A nanobody against a Streptomyces AAA+ ATPase

A tryptophan on a helix is the landmark of this site on an ORC1/DEAH AAA+ ATPase domain-containing protein from Streptomyces. The structures here are predictions, and every binding outcome is inferred from them without measurement.

Target sequence: MIEKLQAHYGFERMPFGRNLAPGMLHRHDSHNQAVARISWCIAERSIGVVTGEVGAGKTVSVRTCLDALDPSKYSVVYIPNPMIGVRGIHEVIVNTFGQTPSHLGSRLTVQTGKVLLAEREERGRTPVLVIDEAHLMSYEQLESIRMLTNQGMDQDSPLSCLLVGQPTLRRTMKLAVLAALEQRTALRYTMPGMTSTETTSYVAHHLKIAGRPDQLFTEDALTLIHTTSRGYPRARSTTSPSKPSSPPSPPARTSSTRPPPARP

Starting nanobody: EVQLQASGGGLVQAGGSLRLSCAASRSDGSITWTGWYRQAPGKQRELVASIWNDGDTDYPDSVKGRFAISRDNAENTVYLQMNSLKPEDTAVYYCNTFTLNIDSFWGQGTQVTVSS

Backbone model:
């Protein structure tokens, strides 16, 4: 579909391949609801799962929460991609808190627990572990996260943990082998995709930034792009055409679906 | 600084109903979450209802279908409607709010007693 549009309309330049300005104004309501939920999860020292398709604004919402944290109370460990194995996650944690990771796996696991506890008990800061692209985590990595939250004799977790990824993460966590992790998860929030109206505004805004401020896409072409991308314009719309058909089509439909409800 | 006033507790027969109120001292948009907790003597405090600022609600299985949480934005008040009350619902009920600034505020408890 997108490649056909590119060939048909003869694009001069791809306007959607750049570092786009964060904080798309037309997404403010979905962003605010994500921020409220993520902030709550962090304060509760819980495991949270935030999902959405590519371009739903997950990373922007998470970064907003992390940037607002009081650094005297919270210490952030951000893992942009979990393709580093179980050991890699432990190494990042240990390195972030200024220690050299042990070469021995059994010592590294104990070291990670001690580092997390020390941050809370000695420095008064709650570690906040954020793993982006978490739908790529293995079952072993996910179980390792659960075990980090289950230290000591009580239920009081030493850290807050956010798993951020695509919707397949939610399906993976429902598997029987991960039932213990699912039971420890306090927040499950799905960020909605963009509506047709939001997609139209997003494409128009980015065409304006790229030096094409007039409405280059017809309403019908923008509706088709939205339908094909399922409201995930950031990744899919970066391959969208930069120049639509010459005469604009008649007006589009009214605003569509609202975000789905959050689940415990 | 949000001050919460919880009210509406009392004595009720099993199968009866009560409505609890949690009135907040401020009407600004900083409150993102309100929850009702209960604590029976010798037991841990448990969350029995919560509501997000977009109206999304959550309940544990023990009260689902019997309890309903709602918000009146004009009055800065969150309500907990408790129906089909059982003796095991006897507890002190507390409301709690969470704000965008990652602050948490608690109301005073209100006693609910359900007689058999």
């Amino acid at each position: 579909m997108i490649e056909k549009l590119q060939a048909h309309y003869g694009f001069e330049r791809m306007p959607f391949g750049r570092n786009l300005a964060p904080g798309m104004l037309h997404r403010h309501d979905s962003h605010n609801q994500a921020v409220a939920r993520i902030s709550w999860c962090i304060a509760e020292r819980s495991i949270g799962v935030v999902t959405g398709e590519v371009g739903a604004g997950k990373t922007v919402s998470v970064r907003t929460c992390l940037d607002a944290l009081d650094p005297s109370k919270y210490s952030v460990v951000y893992i942009p991609n979990p393709m580093i194995g179980v050991r890699g996650i432990h190494e990042v944690i240990v390195n972030t808190f200024g220690q050299t990771p042990s070469h021995l796996g059994s010592r590294l696991t104990v070291q990670t627990g001690k580092v997390l506890l020390a941050e809370r008990e000695e420095r008064g800061r709650t570690p906040v572990l954020v793993i982006d692209e978490a739908h790529l985590m293995s079952y072993e990595q996910l179980e390792s996260i659960r075990m980090l939250t289950n230290q000591g004799m009580d239920q009081d977790s030493p850290l807050s943990c956010l798993l951020v990824g695509q919707p397949t993460l939610r399906r993976t966590m429902k598997l029987a082998v991960l039932a213990a992790l699912e039971q420890r998860t306090a927040l499950r929030y799905t960020m909605p995709g963009m509506t047709s109206t939001e997609t139209t505004s997003y494409v128009a805004h980015h065409l304006k930034i790229a030096g094409r401020p007039d409405q280059l896409f017809t309403e019908d072409a923008l509706t088709l792009i939205h339908t094909t991308s399922r409201g995930y314009p950031r990744a899919r719309s970066t391959t969208s055409p930069s120049k639509p058909s010459s005469p604009p089509s008649p007006p589009a439909r009214t605003s569509s679906t609202r975000p789905p409800p959050a689940r415990p | 600084e949000v001050q919460l006033q919880a009210s509406g507790g009392g004595l009720v027969q099993a199968g009866g109903s009560l409505r609890l109120s949690c009135a907040a001292s401020r009407s600004d948009g900083s409150i993102t979450w309100t929850g009702w907790y209960r604590q029976a003597p010798g037991k841990q405090r448990e969350l029995v209802a919560s509501i997000w600022n977009d109206g999304d609600t959550d309940y544990p299985d023990s009260v689902k279908g019997r309890f309903a949480i709602s918000r009146d934005n004009a009055e800065n008040t969150v309500y907990l409607q408790m129906n089909s009350l059982k003796p095991e619902d006897t507890a002190v009920y507390y409301c709690n709010t969470f704000t965008l600034n990652i602050d948490s505020f608690w109301g005073q408890g209100t006693q609910v007693t359900v007689s058999s």

Numbering is sequential along each chain, with no antibody scheme. Each step mutates the parent sequence, the best nanobody so far. The target's Trp40 lies in a helical stretch with Gln33, Ala36, Arg37, Ser39, Ala43 and Glu44.

1. Problem: Asp103 in CDR3 makes no steady target contact. What does Asp103→Glu do? Solution: Predicted affinity rises, and the mutation is kept. The pose shifts, but Glu103 also lacks a steady partner, so contacts do not explain the gain.

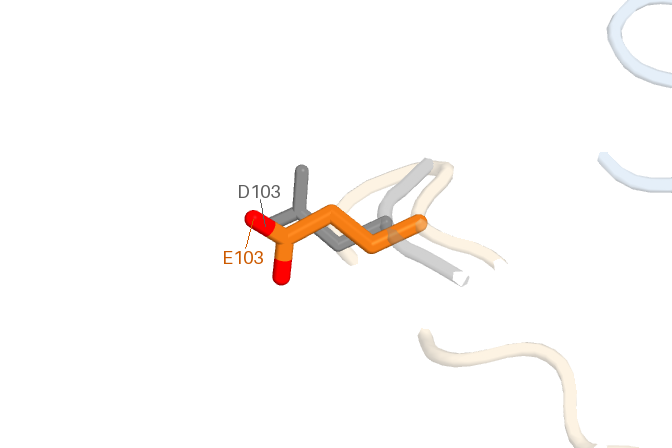
Asp103→Glu, with no target residue near enough to draw; close-ups show old side chains in gray, new ones in orange and target residues in blue. Here and below, any dashes link polar atoms that lie close in one sampled model; the text goes by what most predictions agree on, which may be fewer bonds.

2. Problem: Trp52 in CDR2 rests against the target's Ala36, Arg37 and Trp40. How does Trp52→Phe fare? Solution: Predicted binding is far weaker, and the parent stays. No reliable pose emerges. The smaller ring probably cannot cover the surface that the broad indole spans.

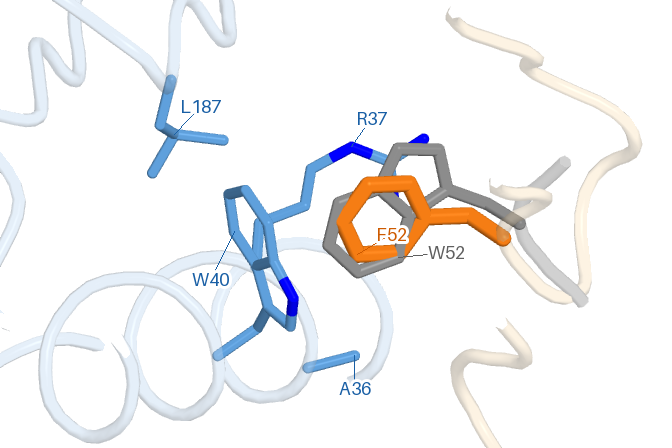
Trp52→Phe beside the target's Ala36, Arg37, Trp40 and Leu187.

3. Problem: Phe98 in CDR3 lies against the target's Ser39, Trp40 and Ala43. What follows from Phe98→Trp? Solution: Predicted affinity falls sharply, so Phe98 remains. The nanobody cannot be placed with confidence, perhaps because an indole is too bulky here.

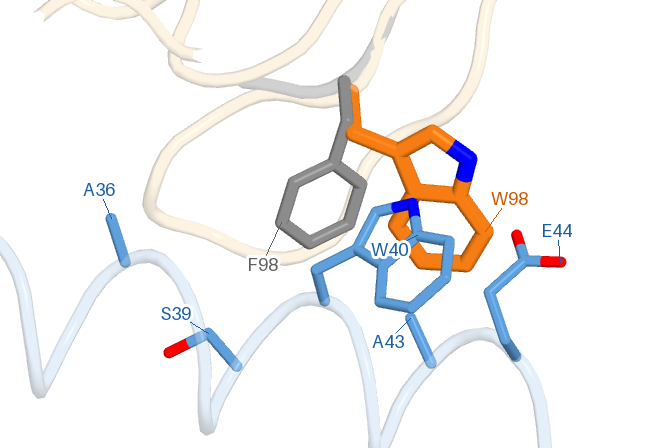
Phe98→Trp laid onto the earlier pose, with the target's Ala36, Ser39, Trp40, Ala43 and Glu44.

4. Problem: Asp54 in CDR2 touches the target's Gln33 and forms a salt bridge with its Arg37. What does Asp54→Glu change? Solution: The modelled interface deteriorates, and the parent stays. Glu54 keeps these contacts, but the pose shifts and the nanobody's Asn53 loses its hydrogen bond to Gln33. The longer acid may displace its neighbour.

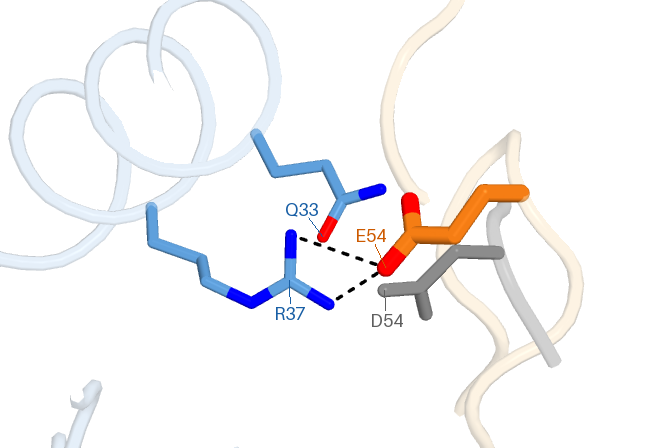
Asp54→Glu with the target's Gln33 and Arg37.

5. Problem: Phe98→Tyr adds a hydroxyl to the ring that meets the target's Ser39, Trp40 and Ala43. What happens? Solution: Predicted binding is weaker, and the mutation is dropped. In a shifted pose, Tyr98 keeps Trp40 and Ala43 and hydrogen-bonds to the target's Glu44, but leaves Ser39. The new bond apparently does not repay the altered packing.

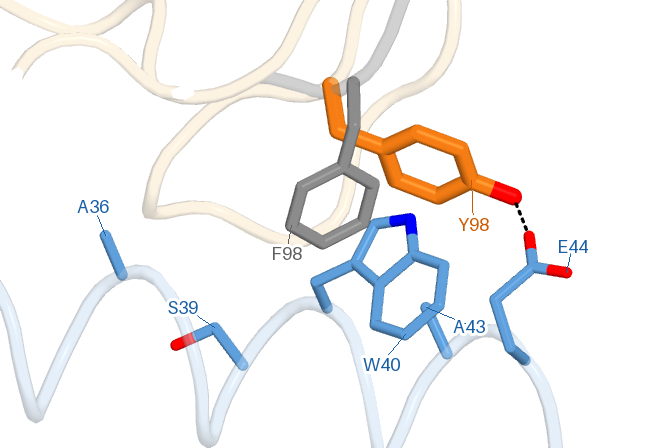
Phe98→Tyr near the target's Ala36, Ser39, Trp40, Ala43 and Glu44.

6. Problem: Trp33 in CDR1 leans on the target's Trp40. What is the effect of Trp33→Leu? Solution: Predicted affinity is essentially unchanged, and Trp33 stays. Leu33 still meets Trp40, although in a different pose. An aliphatic side chain may supply enough hydrophobic surface here.

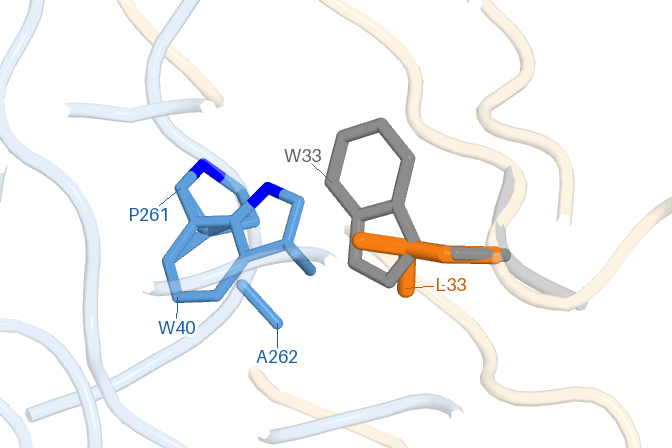
Trp33→Leu, the old binder laid onto the new pose, with the target's Trp40, Pro261 and Ala262.

7. Problem: Asp56 in CDR2 forms a salt bridge with the target's Arg37. How does Asp56→Tyr compare? Solution: Predicted affinity decreases, so the parent stands. Tyr56 only grazes Arg37, the pose shifts, and the nanobody's Ile102 loses contact with the target's Ser39. Removing the negative charge is the likely cost.

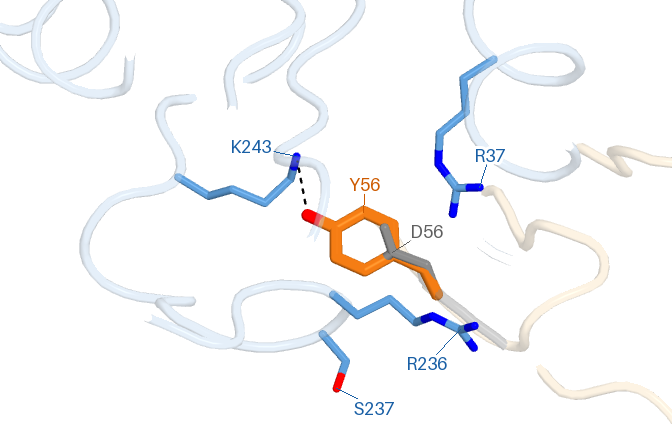
Asp56→Tyr, the old binder laid onto the new pose, with the target's Arg37, Arg236, Ser237 and Lys243.

8. Problem: Thr32 in CDR1 sits against the target's Ala36. What comes of Thr32→Leu? Solution: The mutation is expected to hurt badly and is discarded. No dependable pose is found. Alanine lets a partner come close to the helix backbone, so leucine may lack room.

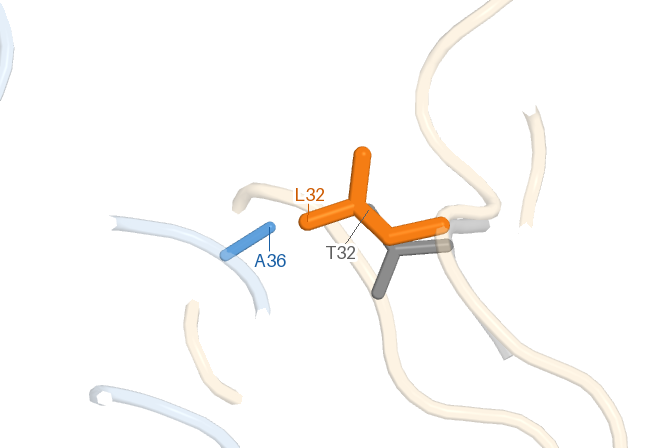
Thr32→Leu beside the target's Ala36.

9. Problem: In the current parent, Ile102 in CDR3 touches the target's Ser39. What does its isomer do in Ile102→Leu? Solution: Predicted affinity increases, and Leu102 is carried forward. With a shift in pose, it contacts the target's Ser39, Ala43 and Tyr74, the last on a strand. Branching farther from the backbone may extend its reach.

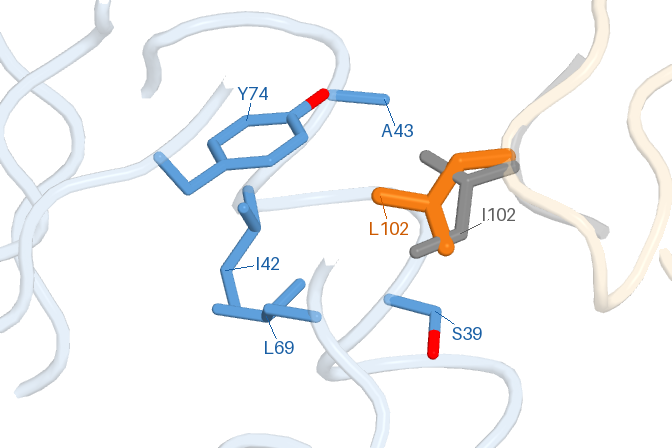
Ile102→Leu among the target's Ser39, Ile42, Ala43, Leu69 and Tyr74.

10. Problem: Phe98→Leu puts an aliphatic side chain where the ring meets the target's Ser39, Trp40 and Ala43. What results? Solution: Predicted binding is much weaker, and Phe98 remains. Leu98 touches the same residues in a shifted pose, and the nanobody's Tyr37 gains a hydrogen bond to the target's Glu44. These contacts do not explain the loss, though a flat ring may fit more closely.

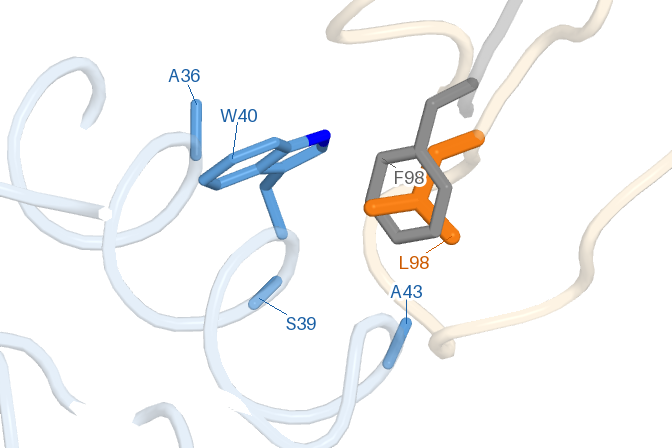
Phe98→Leu with the target's Ala36, Ser39, Trp40 and Ala43.

11. Problem: Ser104 in CDR3 has no steady partner on the target. How does Ser104→Phe fare? Solution: The modelled interface improves, and this becomes the parent sequence. The pose shifts, and Phe104 settles against the target's Trp40 and Ala43. It probably buries nonpolar surface that serine left uncovered.

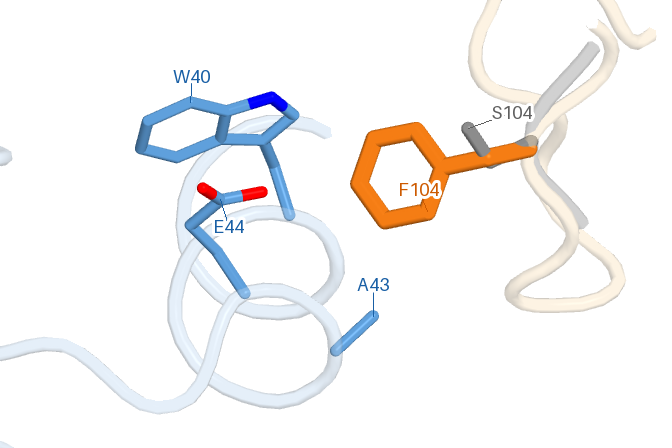
Ser104→Phe near the target's Trp40, Ala43 and Glu44.

12. Problem: With Phe104 present, Phe98 still contacts the target's Ser39, Trp40 and Ala43. What does Phe98→Leu do now? Solution: Predicted affinity again falls steeply, and the parent stays. In a shifted pose Leu98 retains only Trp40, while the nanobody's Leu102 picks up the target's Leu69. Phe104 apparently cannot stand in for the ring at 98.

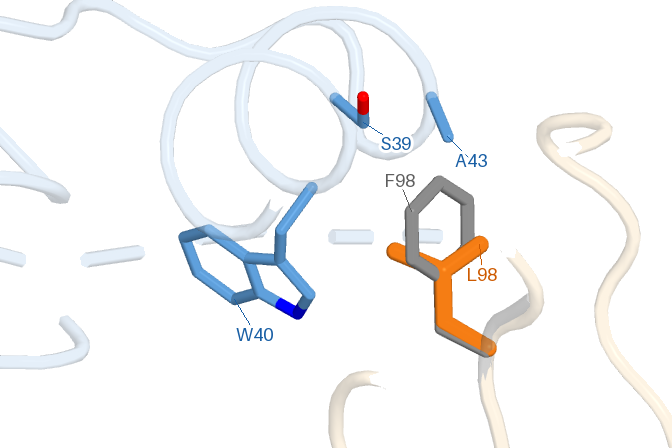
Phe98→Leu, the old binder laid onto the new pose, with the target's Ser39, Trp40 and Ala43.

13. Problem: Phe104 covers the target's Trp40 and Ala43. What follows from Phe104→Tyr? Solution: The modelled interface deteriorates greatly, so Phe104 is retained. In a different pose, Tyr104 hydrogen-bonds to the target's Glu44 and gives up the earlier packing. As at 98, a hydroxyl may draw the ring from its preferred seat.

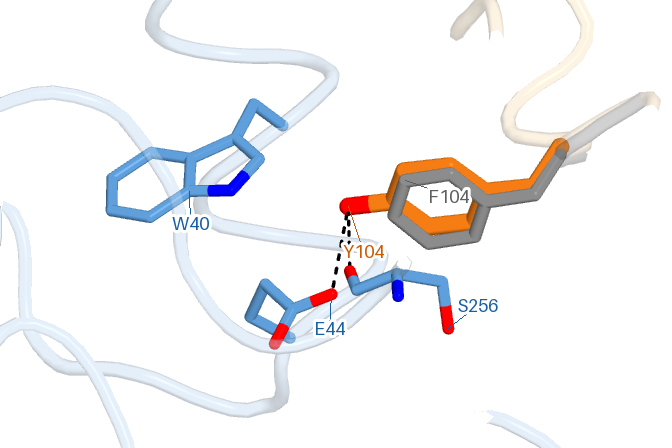
Phe104→Tyr, the old binder laid onto the new pose, with the target's Trp40, Glu44 and Ser256.

14. Problem: Leu102 contacts the target's Ser39, Ala43 and Tyr74. What does the reversal Leu102→Ile bring? Solution: Predicted binding is about the same, and Leu102 stays. The pose shifts, and Ile102 only brushes those residues and the target's Leu69. Leucine's earlier advantage may depend on context, perhaps mattering less with Phe104 present.

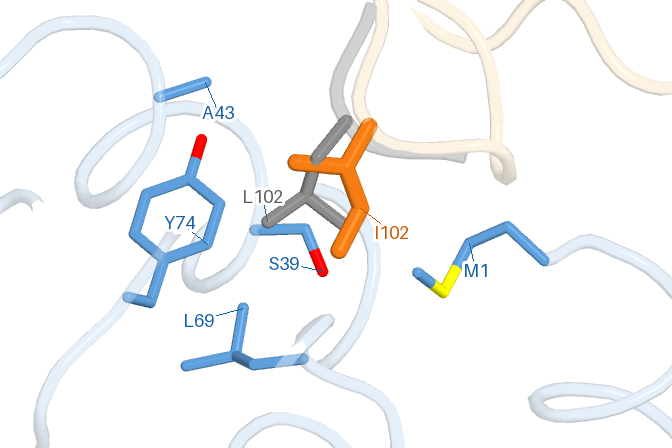
Leu102→Ile, the old binder laid onto the new pose, with the target's Met1, Ser39, Ala43, Leu69 and Tyr74.

15. Problem: Asp56 pairs with the target's Arg37. What is the effect of Asp56→Glu? Solution: Predicted affinity holds level, and the parent is unchanged. Glu56 keeps the salt bridge through a shift in pose. Together with step 7, this suggests that charge matters more than length here.

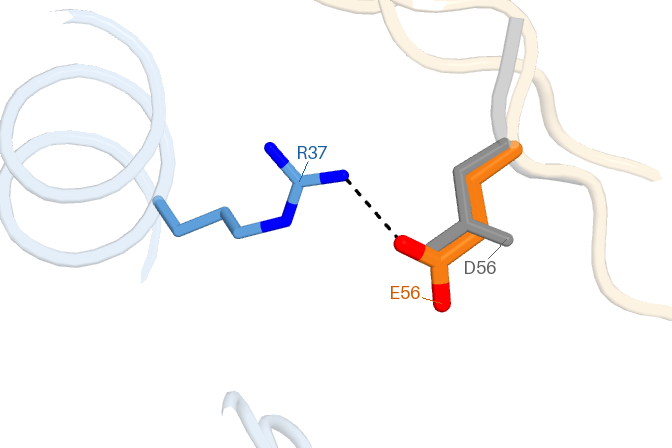
Asp56→Glu with the target's Arg37.

16. Problem: Asp54 still meets the target's Gln33 and Arg37. How does Asp54→Glu fare in the current parent? Solution: Predicted affinity scarcely moves, and Asp54 stays. Glu54 keeps these contacts in a shifted pose. The nanobody's Asn53 again loses its hydrogen bond to Gln33, while its Leu102 gains the target's Met1. Unlike in step 4, the added contacts in CDR3 may offset that loss.

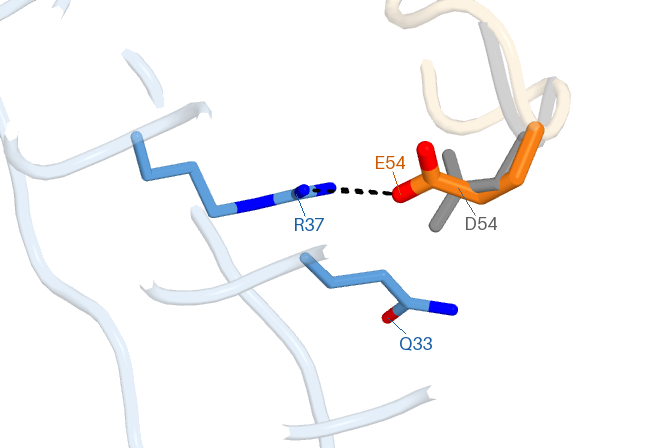
Asp54→Glu, the old binder laid onto the new pose, with the target's Gln33 and Arg37.

The best design comes from step 11 and carries Ile102→Leu/Asp103→Glu/Ser104→Phe. Its predicted binding is far stronger than the starting nanobody's, and its interface is modelled with confidence.

Final nanobody: EVQLQASGGGLVQAGGSLRLSCAASRSDGSITWTGWYRQAPGKQRELVASIWNDGDTDYPDSVKGRFAISRDNAENTVYLQMNSLKPEDTAVYYCNTFTLNLEFFWGQGTQVTVSS

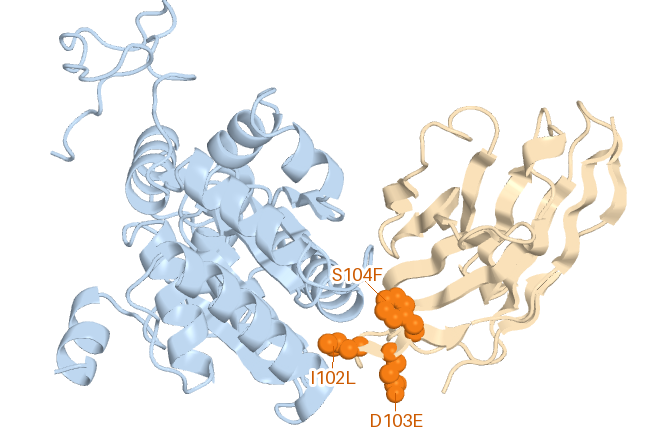
The final complex, with the target pale blue, the binder pale orange and side chains that differ from the start as orange spheres.

The predictions favor hydrophobic cover around the target's Trp40 and Ala43, with phenylalanine at nanobody positions 98 and 104. Trp52 spans the target's Ala36, Arg37 and Trp40, while position 33 accepts tryptophan or leucine. The nanobody's small Thr32 and its Leu100 meet the target's Ala36. Position 102 suits leucine, which reaches the target's Tyr74, though isoleucine does about as well alongside Phe104. Glu103 is favored for reasons that remain unclear.

At the polar end, the predictions favor acids facing the target's Arg37: either acid at 56, and preferably aspartate at 54, which preserves the hydrogen bond from the nanobody's Asn53 to the target's Gln33. They disfavor leucine at 32, phenylalanine at 52, tyrosine at 56, and tryptophan or leucine at 98. Tyrosine at 98 or 104 is also expected to hurt, even though it gains a hydrogen bond to the target's Glu44.